Substitutions in a nanobody against a DsbA family protein from Terrisporobacter

The target is a DsbA family protein from Terrisporobacter, possibly a single domain of it. Such proteins typically catalyse the formation of disulfide bonds. The binder is a nanobody of 116 residues. Both chains are numbered sequentially as shown, so the binder's numbers do not follow an antibody scheme.

Target sequence: MSLKIKVYLDYICPFCIIAMKSFCDVIKNKNIEVELIPFEICKVGEEKLNPLEDEDVANLWREEIFPASKKLNMNLNIPTIIPHPYTNLAFQGFYFAKQYNKEKEYSKRVYIAFFYENQDIEKVDVIARLAGEVGLDKYQCLQKLEEGKYKEMQYYYIKEAEDDKIEIVPTFTIGDSRLEGLISKEEFEKVIENEIKKS

Starting design: EVQLVESGGGLVQAGGSLRLFCAASGFTISGKVMAWLRQAPGKRREWVALIRAGGSTRYADSVKDRFTISRDNAKNTVSLQMNSLKPEDTAIYFCARVVYSEAFLWGQGTQVTVSS

Structure prediction before any mutation:
């Protein structure tokens, strides 16, 4: 029986992309099923995070995010789309990709687009193009997003996070264990190995 | 200078109530995600309650239905009403601003001690 891990994430969260690097390294060659679950740090209408005008956000990048990224040779920089975009539309693209079992490739592509290529993932044409780049039908994606086809599915995934008592991202639920935030490769190794032994 | 000042802690018998207050200065809480965390001696710091800018709230399972987080943006304060207190609620309670997954704990905290 394979271990199933849920990963709650947001595309604007630098801790998510960093933790995913370590997580993917640890689970390579293990029989593990991974489910990605969208979580919006900033809901539409809430104040967006601005790493250039909010000293607390800027300090977090300098003091924690840059060092963690450098340790993993990821070379993250503060994205130039400022303030950070809402991710509601990017997650509707996730639900489109999930229908074709491409949600993992799509999510990796969106992280790269935002953090390394400075693309504005709040725009529907950007999302449709990114979906096309991972082998999905760009025009069908554009049409479905413009029609609002995934708003109900988005609501149900928000409720799943609430039912699971998810407070922050990234959150990894690993059997009976839960890891949150900036998680080291060593901590992933310990928790995953322990949960594999239980099964 | 950015500060969060927690108050309202004390000694209370099991089953009792306390109300904690957090006063922010040097920044405004309006538009920001705020939270209460706690740390018991020898234990890891844990999330207690979170309130988003729009007013939606989340609670740790251990305090759900007993604790209520609220915000007063005009007074620049966050509060935590704690009812039906248990000995395991004994901890130092911290108010925090939340950015991404990080809790900024700028205050000294306030001690809550629940006797059995």
């Amino acid at each position: 029986m394979s271990l199933k891990i849920k990963v709650y994430l947001d595309y604007i969260c630098p801790f998510c992309i960093i933790a995913m690097k370590s997580f993917c390294d640890v689970i390579k060659n293990k029989n593990i099923e991974v489910e990605l679950i969208p979580f919006e740090i900033c809901k539409v209408g809430e104040e967006k995070l601005n790493p250039l005008e909010d000293e607390d956000v800027a300090n977090l990048w300098r003091e924690e995010i840059f060092p963690a990224s450098k340790k993993l040779n990821m070379n993250l920089n503060i994205p130039t789309i400022i303030p950070h975009p809402y991710t509601n539309l990017a997650f509707q693209g996730f639900y489109f990709a999930k229908q074709y079992n491409k949600e993992k490739e799509y999510s990796k592509r969106v992280y790269i687009a935002f953090f390394y290529e400075n693309q504005d993932i709040e725009k529907v044409d950007v999302i449709a193009r990114l979906a096309g780049e991972v082998g999905l039908d760009k025009y069908q994606c554009l049409q479905k997003l413009e029609e609002g086809k995934y708003k109900e599915m988005q609501y149900y995934y928000i409720k799943e996070a609430e039912d699971d008592k998810i407070e922050i991202v990234p959150t990894f639920t690993i059997g009976d264990s839960r890891l949150e935030g900036l998680i080291s490769k060593e901590e992933f190794e310990k928790v995953i190995e322990n949960e594999i032994k239980k099964s | 200078e950015v500060q969060l000042v927690e108050s309202g802690g004390g000694l209370v018998q099991a089953g009792g109530s306390l109300r904690l207050f957090c006063a922010a200065s040097g920044f405004t809480i309006s538009g920001k995600v705020m939270a209460w965390l706690r740390q018991a001696p020898g234990k890891r710091r844990e999330w207690v309650a979170l309130i988003r800018a729009g007013g939606s709230t989340r609670y740790a399972d251990s305090v759900k239905d007993r604790f209520t987080i609220s915000r007063d943006n005009a007074k620049n304060t966050v509060s935590l009403q704690m009812n039906s207190l248990k000995p395991e609620d004994t901890a130092i309670y911290f108010c925090a601003r939340v950015v991404y997954s990080e809790a900024f704990l700028w205050g000294q905290g306030t001690q809550v001690t629940v006797s059995s």

In the starting design, CDR3 makes most of the contact. Binder Y100 lies among target residues C13, P14, F15, L49, V57, L60, I65 and H84, and hydrogen-bonds to W61 and H84. Beside it, V99 rests on V57 and L60, and F104 touches D56 and L60. R97 forms salt bridges with D54 and D56. S101 sits against I168 and hydrogen-bonds to the backbone of V169, while E102 touches L60 and lies near E64, which has the same charge. From CDR2, R52 hydrogen-bonds to the backbone of E40, and R58 reaches E162, E167 and the backbone of I166. Structures and outcomes alike are computed: a model's score, not a laboratory measurement, decides how each variant fares, and whether any of these designs really binds is unknown.

Trial 1 makes the substitution F104->I, late in CDR3. F104 touches the target's D56 and L60. The binder with F104->I is predicted to bind the target more avidly than the best design so far, and it is carried forward. I104 keeps D56 but not L60, while R58 gains a hydrogen bond to the backbone of K165. The contacts at position 104 shrink, so they do not explain the gain; the new R58 bond may contribute.

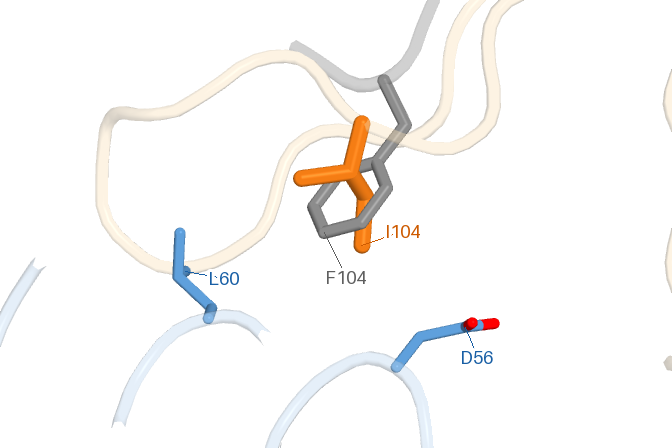
Close-up of F104->I, with the old side chain in gray, the new one in orange and target residues D56 and L60 in blue. In every panel, a dashed line is a polar contact in that particular model; a bond that most other predictions lack is treated as absent in the text.

Trial 2 combines T57->Y + Y100->N. T57, in CDR2, only grazes E167. Y100, in the middle of CDR3, lies against C13, P14, F15, L49, L60, I65 and H84 and hydrogen-bonds to W61 and H84. Due to T57->Y + Y100->N, the interaction is predicted to be severely undermined, and the best design so far is kept. The model no longer places the binder with any confidence, so there are no new contacts to read. Asparagine is smaller than tyrosine and has no aromatic ring to cover this largely hydrophobic patch, which probably matters, although the pair leaves the cause unresolved.

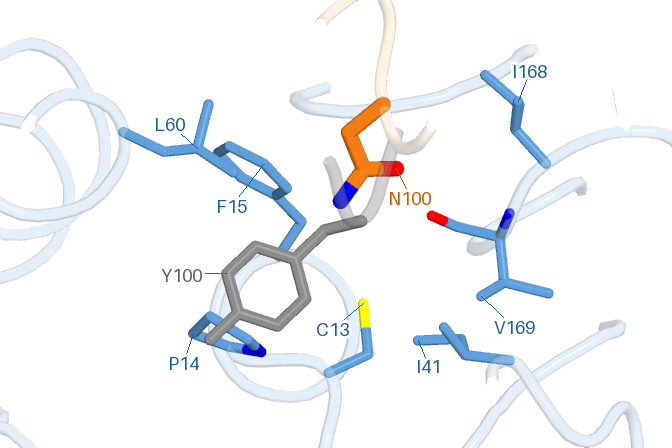
Close-up of Y100->N, with target residues C13, P14, F15, I41, L60, I168 and V169.

Trial 3 combines V99->F + E102->N, either side of the Y100–S101 pair in CDR3. V99 rests on V57 and L60. E102 touches F15, L60 and E64, and its negative charge lies close to that of E64. Benchmarked against the best design so far, the V99->F + E102->N variant ranks higher for predicted binding and replaces it. The pose shifts. F99 now covers L49, P51 and V57, and N102 stays on F15 while hydrogen-bonding to the backbone of V169. K32 and R97 both gain salt bridges with E53. A larger hydrophobic side chain at 99 and the removal of a like charge at 102 are both plausible causes, but the trial does not separate them.

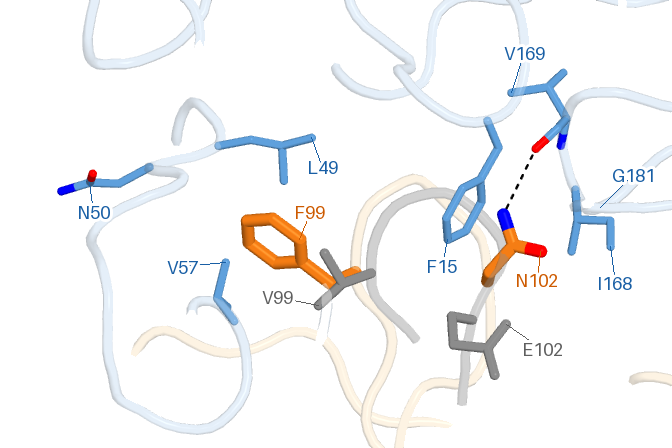
Close-up of V99->F + E102->N, with target residues F15, L49, N50, V57, I168, V169 and G181.

Trial 4 combines G31->Y + F99->N + I104->M. G31, in CDR1, makes only slight contact with E47. F99 covers L49, P51 and V57, and I104 rests on L60. The verdict on this variant is strongly destabilizing for predicted binding, and it is set aside. No trustworthy placement of the binder emerges. Polar asparagine is a poor match for the hydrophobic surface under F99, which may be part of the problem, but three changes arrive together and none can be singled out.

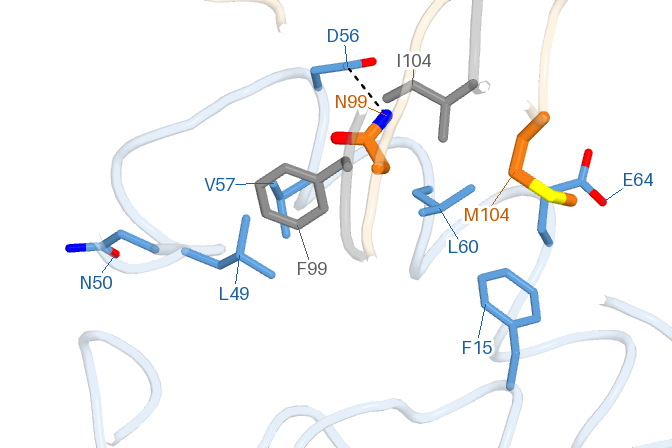
Close-up of F99->N + I104->M, with target residues F15, L49, N50, D56, V57, L60 and E64.

Trial 5 makes the single substitution A53->S in CDR2, where A53 lightly brushes E47. The binder with A53->S is predicted to bind the target about as avidly as the best design so far, which stays in place. S53 does gain a hydrogen bond to E47. One extra polar contact of this kind seems to be worth little by itself.

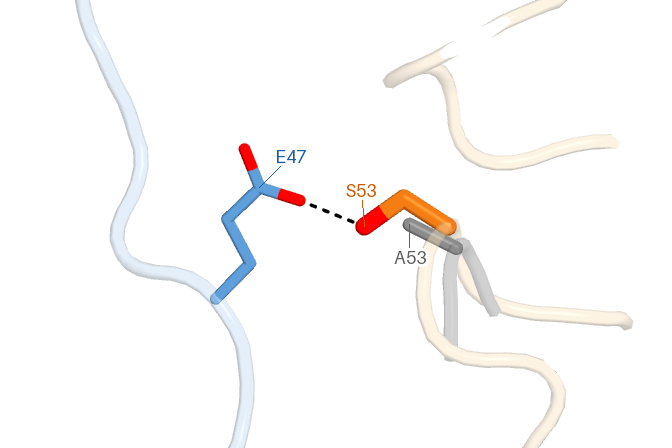
Close-up of A53->S, with target residue E47.

Trial 6 combines F99->G + Y100->D. F99 covers L49, P51 and V57; Y100 sits on P14, L49, L60, W61 and H84 and hydrogen-bonds to the last two. Due to F99->G + Y100->D, the interaction is predicted to be undermined, and the variant is not kept. The binder settles in a different pose, in which G99 comes only slightly near N77, and D100 only slightly near F66 and N77. The likely reason is the loss of two neighbouring aromatic side chains at once, though the share of each is unknown.

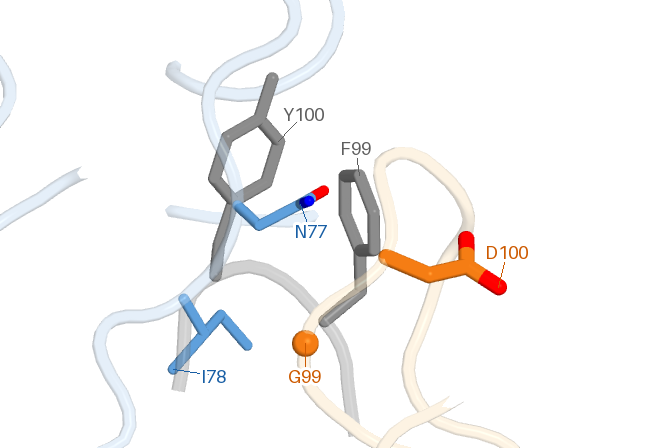
Close-up of F99->G + Y100->D, with the old binder laid onto the new pose and target residues N77 and I78.

Trial 7 combines K32->R + R52->H + S101->L. K32, in CDR1, forms a salt bridge with E53, and R52, in CDR2, forms one with E46. S101 sits on I168 and hydrogen-bonds to the backbone of V169. Benchmarked against the best design so far, this variant ranks far lower for predicted binding, and it is dropped. R32 pairs with D54 instead of E53, and H52 hardly meets E46. L101 spreads over F39, I41 and I168 but loses the bond to V169; the salt bridge between the binder's D61 and K165 also disappears, as does Y100's bond to W61. Leucine's side chain cannot hydrogen-bond, which may contribute, but the three effects remain mixed.

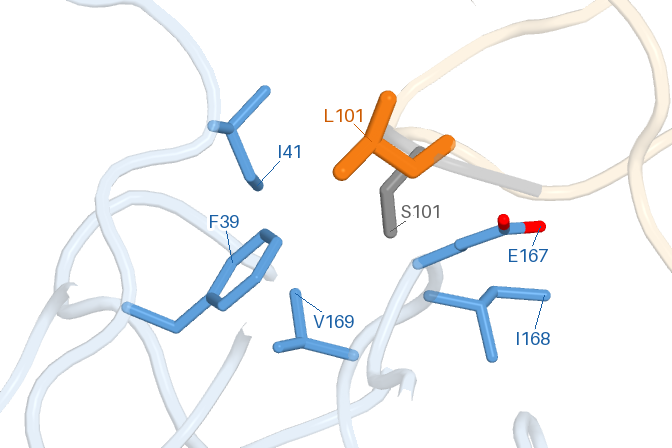
Close-up of S101->L, with target residues F39, I41, E167, I168 and V169.

Trial 8 combines F99->V + N102->R. F99 covers L49, P51 and V57, while N102 touches F15 and hydrogen-bonds to the backbone of V169. The verdict is strongly destabilizing for predicted binding, and the best design so far remains. V99 now touches V57 and L60 only. R102 stays on F15 and forms a salt bridge with E64, but K32 and R97 both lose their salt bridges with E53. Valine is probably too small to cover what phenylalanine covers, though this trial alone cannot separate the two changes.

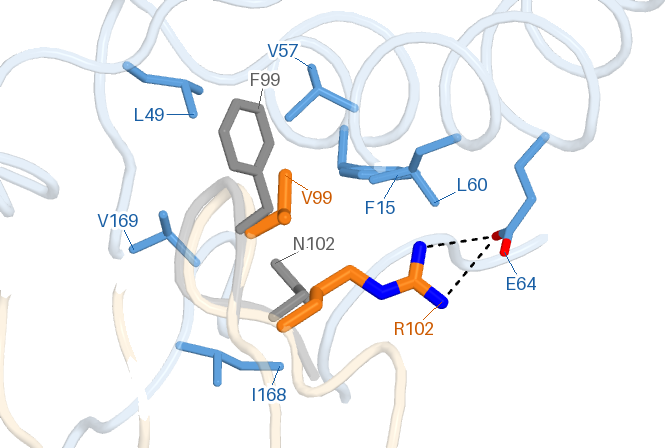
Close-up of F99->V + N102->R, with target residues F15, L49, V57, L60, E64, I168 and V169.

Trial 9 combines F99->L + N102->W + I104->F. F99 and N102 hold the contacts just described, and I104 rests on L60. The binder with these three substitutions is predicted to bind the target far less avidly than the best design so far, and it goes no further. L99 touches V57 and L60, W102 lies on F15 and L60, and F104 moves to D56. The salt bridges from K32 and R97 to E53, and from D61 to K165, are all lost. The added hydrophobic bulk at 102 and 104 apparently does not make up for those lost charge pairs; which substitution causes the losses is unclear.

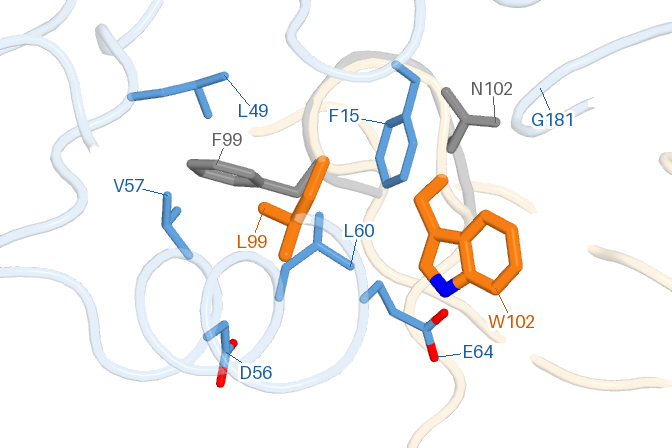
Close-up of F99->L + N102->W, with target residues F15, L49, D56, V57, L60, E64 and G181.

Trial 10 makes the single substitution S101->K. S101, small and polar, sits on I168 and hydrogen-bonds to the backbone of V169. Due to S101->K, the interaction is predicted to be severely undermined, and serine is retained. K101 gives up both contacts and lies on F39 and I41 instead, while K32 loses E53 and Y100 loses its packing on W61. A long, charged side chain is probably a poor fit beside two hydrophobic residues.

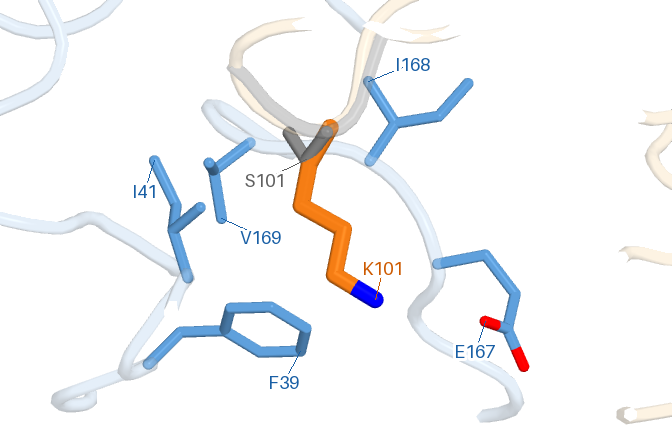
Close-up of S101->K, with target residues F39, I41, E167, I168 and V169.

Trial 11 combines K32->R + R97->N + Y100->H. K32 forms a salt bridge with E53, R97 forms salt bridges with E53, D54 and D56, and Y100 holds its place over P14, L49, L60, W61 and H84. Benchmarked against the best design so far, this variant ranks far lower for predicted binding, and it is rejected. The model finds no placement it can trust. Asparagine carries no charge to pair with the three acids, a likely handicap, but the other two changes may also contribute.

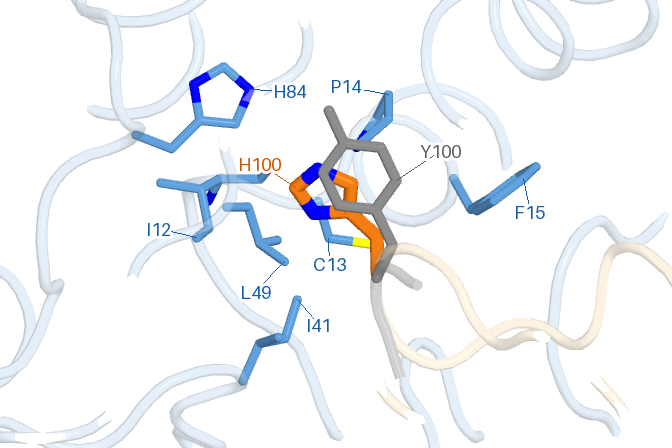
Close-up of Y100->H, with target residues I12, C13, P14, F15, I41, L49 and H84.

Trial 12 combines R97->K + Y100->M. R97 bridges to E53, D54 and D56, and Y100 combines broad packing with hydrogen bonds to W61 and H84. The verdict is strongly destabilizing for predicted binding, and neither change is carried forward. Again the binder's position cannot be modelled reliably. Methionine is hydrophobic but lacks tyrosine's ring and hydroxyl, which may explain part of the loss; the effect of lysine at 97 cannot be told apart from it.

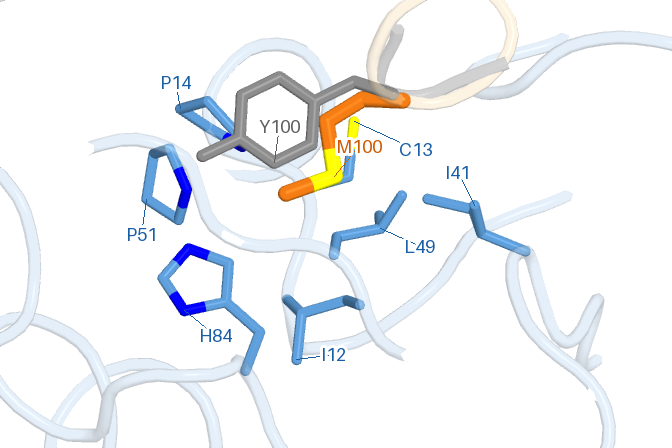
Close-up of Y100->M, with target residues I12, C13, P14, I41, L49, P51 and H84.

Trial 13 makes the substitution N102->R alone. N102 touches F15 and hydrogen-bonds to the backbone of V169. The binder with N102->R is predicted to bind the target about as avidly as the best design so far, which is left unchanged. R102 stays on F15 and exchanges the V169 bond for a salt bridge with E64. One polar attachment appears to stand in for another. Arginine at 102 therefore does not, by itself, account for the large loss in trial 8.

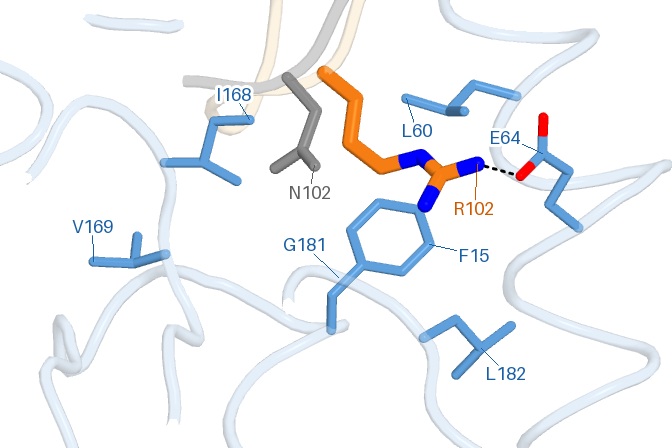
Close-up of N102->R, with target residues F15, L60, E64, I168, V169, G181 and L182.

Trial 14 combines R52->I + A53->S + T57->N, all in CDR2. R52 forms a salt bridge with E46, A53 brushes E47, and T57 has no lasting contact with the target. Due to R52->I + A53->S + T57->N, the interaction is predicted to be reinforced, and this variant becomes the best design so far. I52 still rests on E46, and S53 hydrogen-bonds to E47 through both side chain and backbone. N57 still makes no steady contact. R58 now forms the salt bridge with E46, which may offset the loss of R52's charge. A53->S alone makes little difference in trial 5, so it is unlikely to explain the gain unaided.

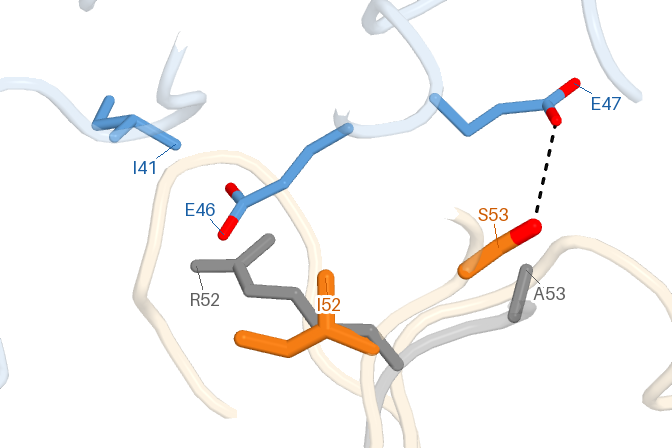
Close-up of R52->I + A53->S, with target residues I41, E46 and E47.

Trial 15 combines R58->Q + Y100->K. R58, in CDR2, forms the salt bridge with E46, though it also lies near the like-charged K43. Y100 lies on C13, P14, F15, L49, L60, W61 and H84, with hydrogen bonds to the last two. Benchmarked against the best design so far, the R58->Q + Y100->K variant ranks far lower for predicted binding and is discarded. No dependable pose results. Lysine would put a charge where the target is largely hydrophobic, a probable cause, while the loss of R58's charge may add to it.

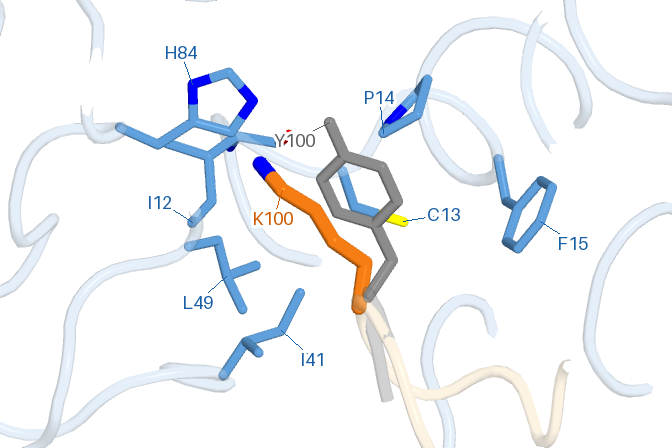
Close-up of Y100->K, with the variant laid onto the earlier design's pose and target residues I12, C13, P14, F15, I41, L49 and H84.

Trial 16 makes the single substitution R97->Q, at the start of CDR3. R97 forms salt bridges with E53, D54 and D56. The verdict is strongly destabilizing for predicted binding, and arginine stays. The model cannot place the variant with confidence. Glutamine is polar but uncharged, so it cannot form salt bridges with these three acids, which is the likely reason.

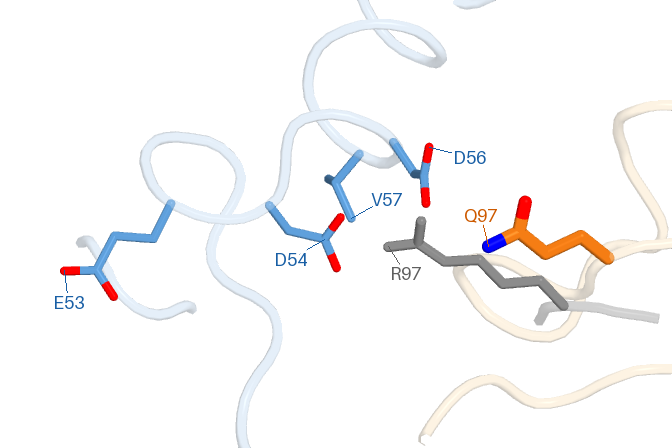
Close-up of R97->Q, with target residues E53, D54, D56 and V57.

The overall best is the design from trial 14. It differs from the start by R52->I, A53->S, T57->N, V99->F, E102->N and F104->I, and is predicted to bind far better than the starting design. Confidence in its modelled interface is moderate.

Final design: EVQLVESGGGLVQAGGSLRLFCAASGFTISGKVMAWLRQAPGKRREWVALIISGGSNRYADSVKDRFTISRDNAKNTVSLQMNSLKPEDTAIYFCARVFYSNAILWGQGTQVTVSS

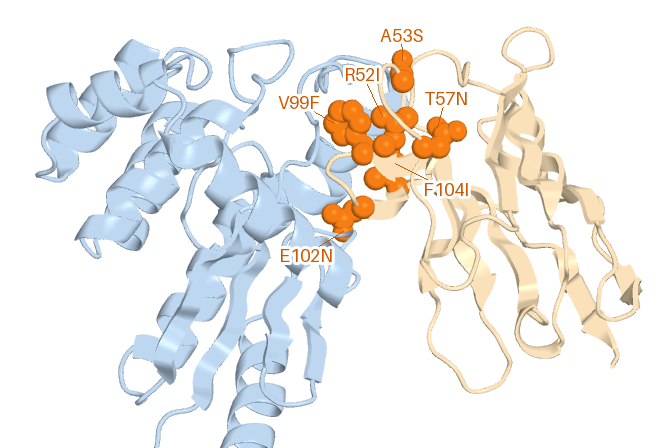
The whole final complex, with the target in pale blue, the binder in pale orange and the side chains that differ from the start shown as orange spheres.

The predictions favor a binder whose CDR3 covers the hydrophobic patch around P14, L49, V57 and L60 and also answers the acids beside it. At position 97 they favor arginine, facing E53, D54 and D56: glutamine alone is strongly disfavored, and asparagine and lysine appear only in losing combinations. At 100 they favor tyrosine, which offers both an aromatic ring and hydrogen bonding. Asparagine, aspartate, histidine, methionine and lysine all accompany losses there, though never as the only change. At 99 a large aromatic side chain looks best; glycine, asparagine, valine and leucine all occur in losing combinations, again without an isolated test.

Position 101 calls for something small that can hydrogen-bond near I168 and V169. Serine does this, lysine alone is strongly disfavored, and leucine fails in company. Position 102 is more tolerant, since asparagine and arginine score about equally, while glutamate would sit near the like-charged E64. At 104, isoleucine is preferred to phenylalanine in the starting context. In CDR2, the combination of I52, S53 and N57 is favored as a set, with R58 available to pair with E46. Above all, the predictions advise against removing the positive charge at 97 or placing a long charged side chain at 101, and they give good reason for caution in replacing the aromatic residues at 99 and 100.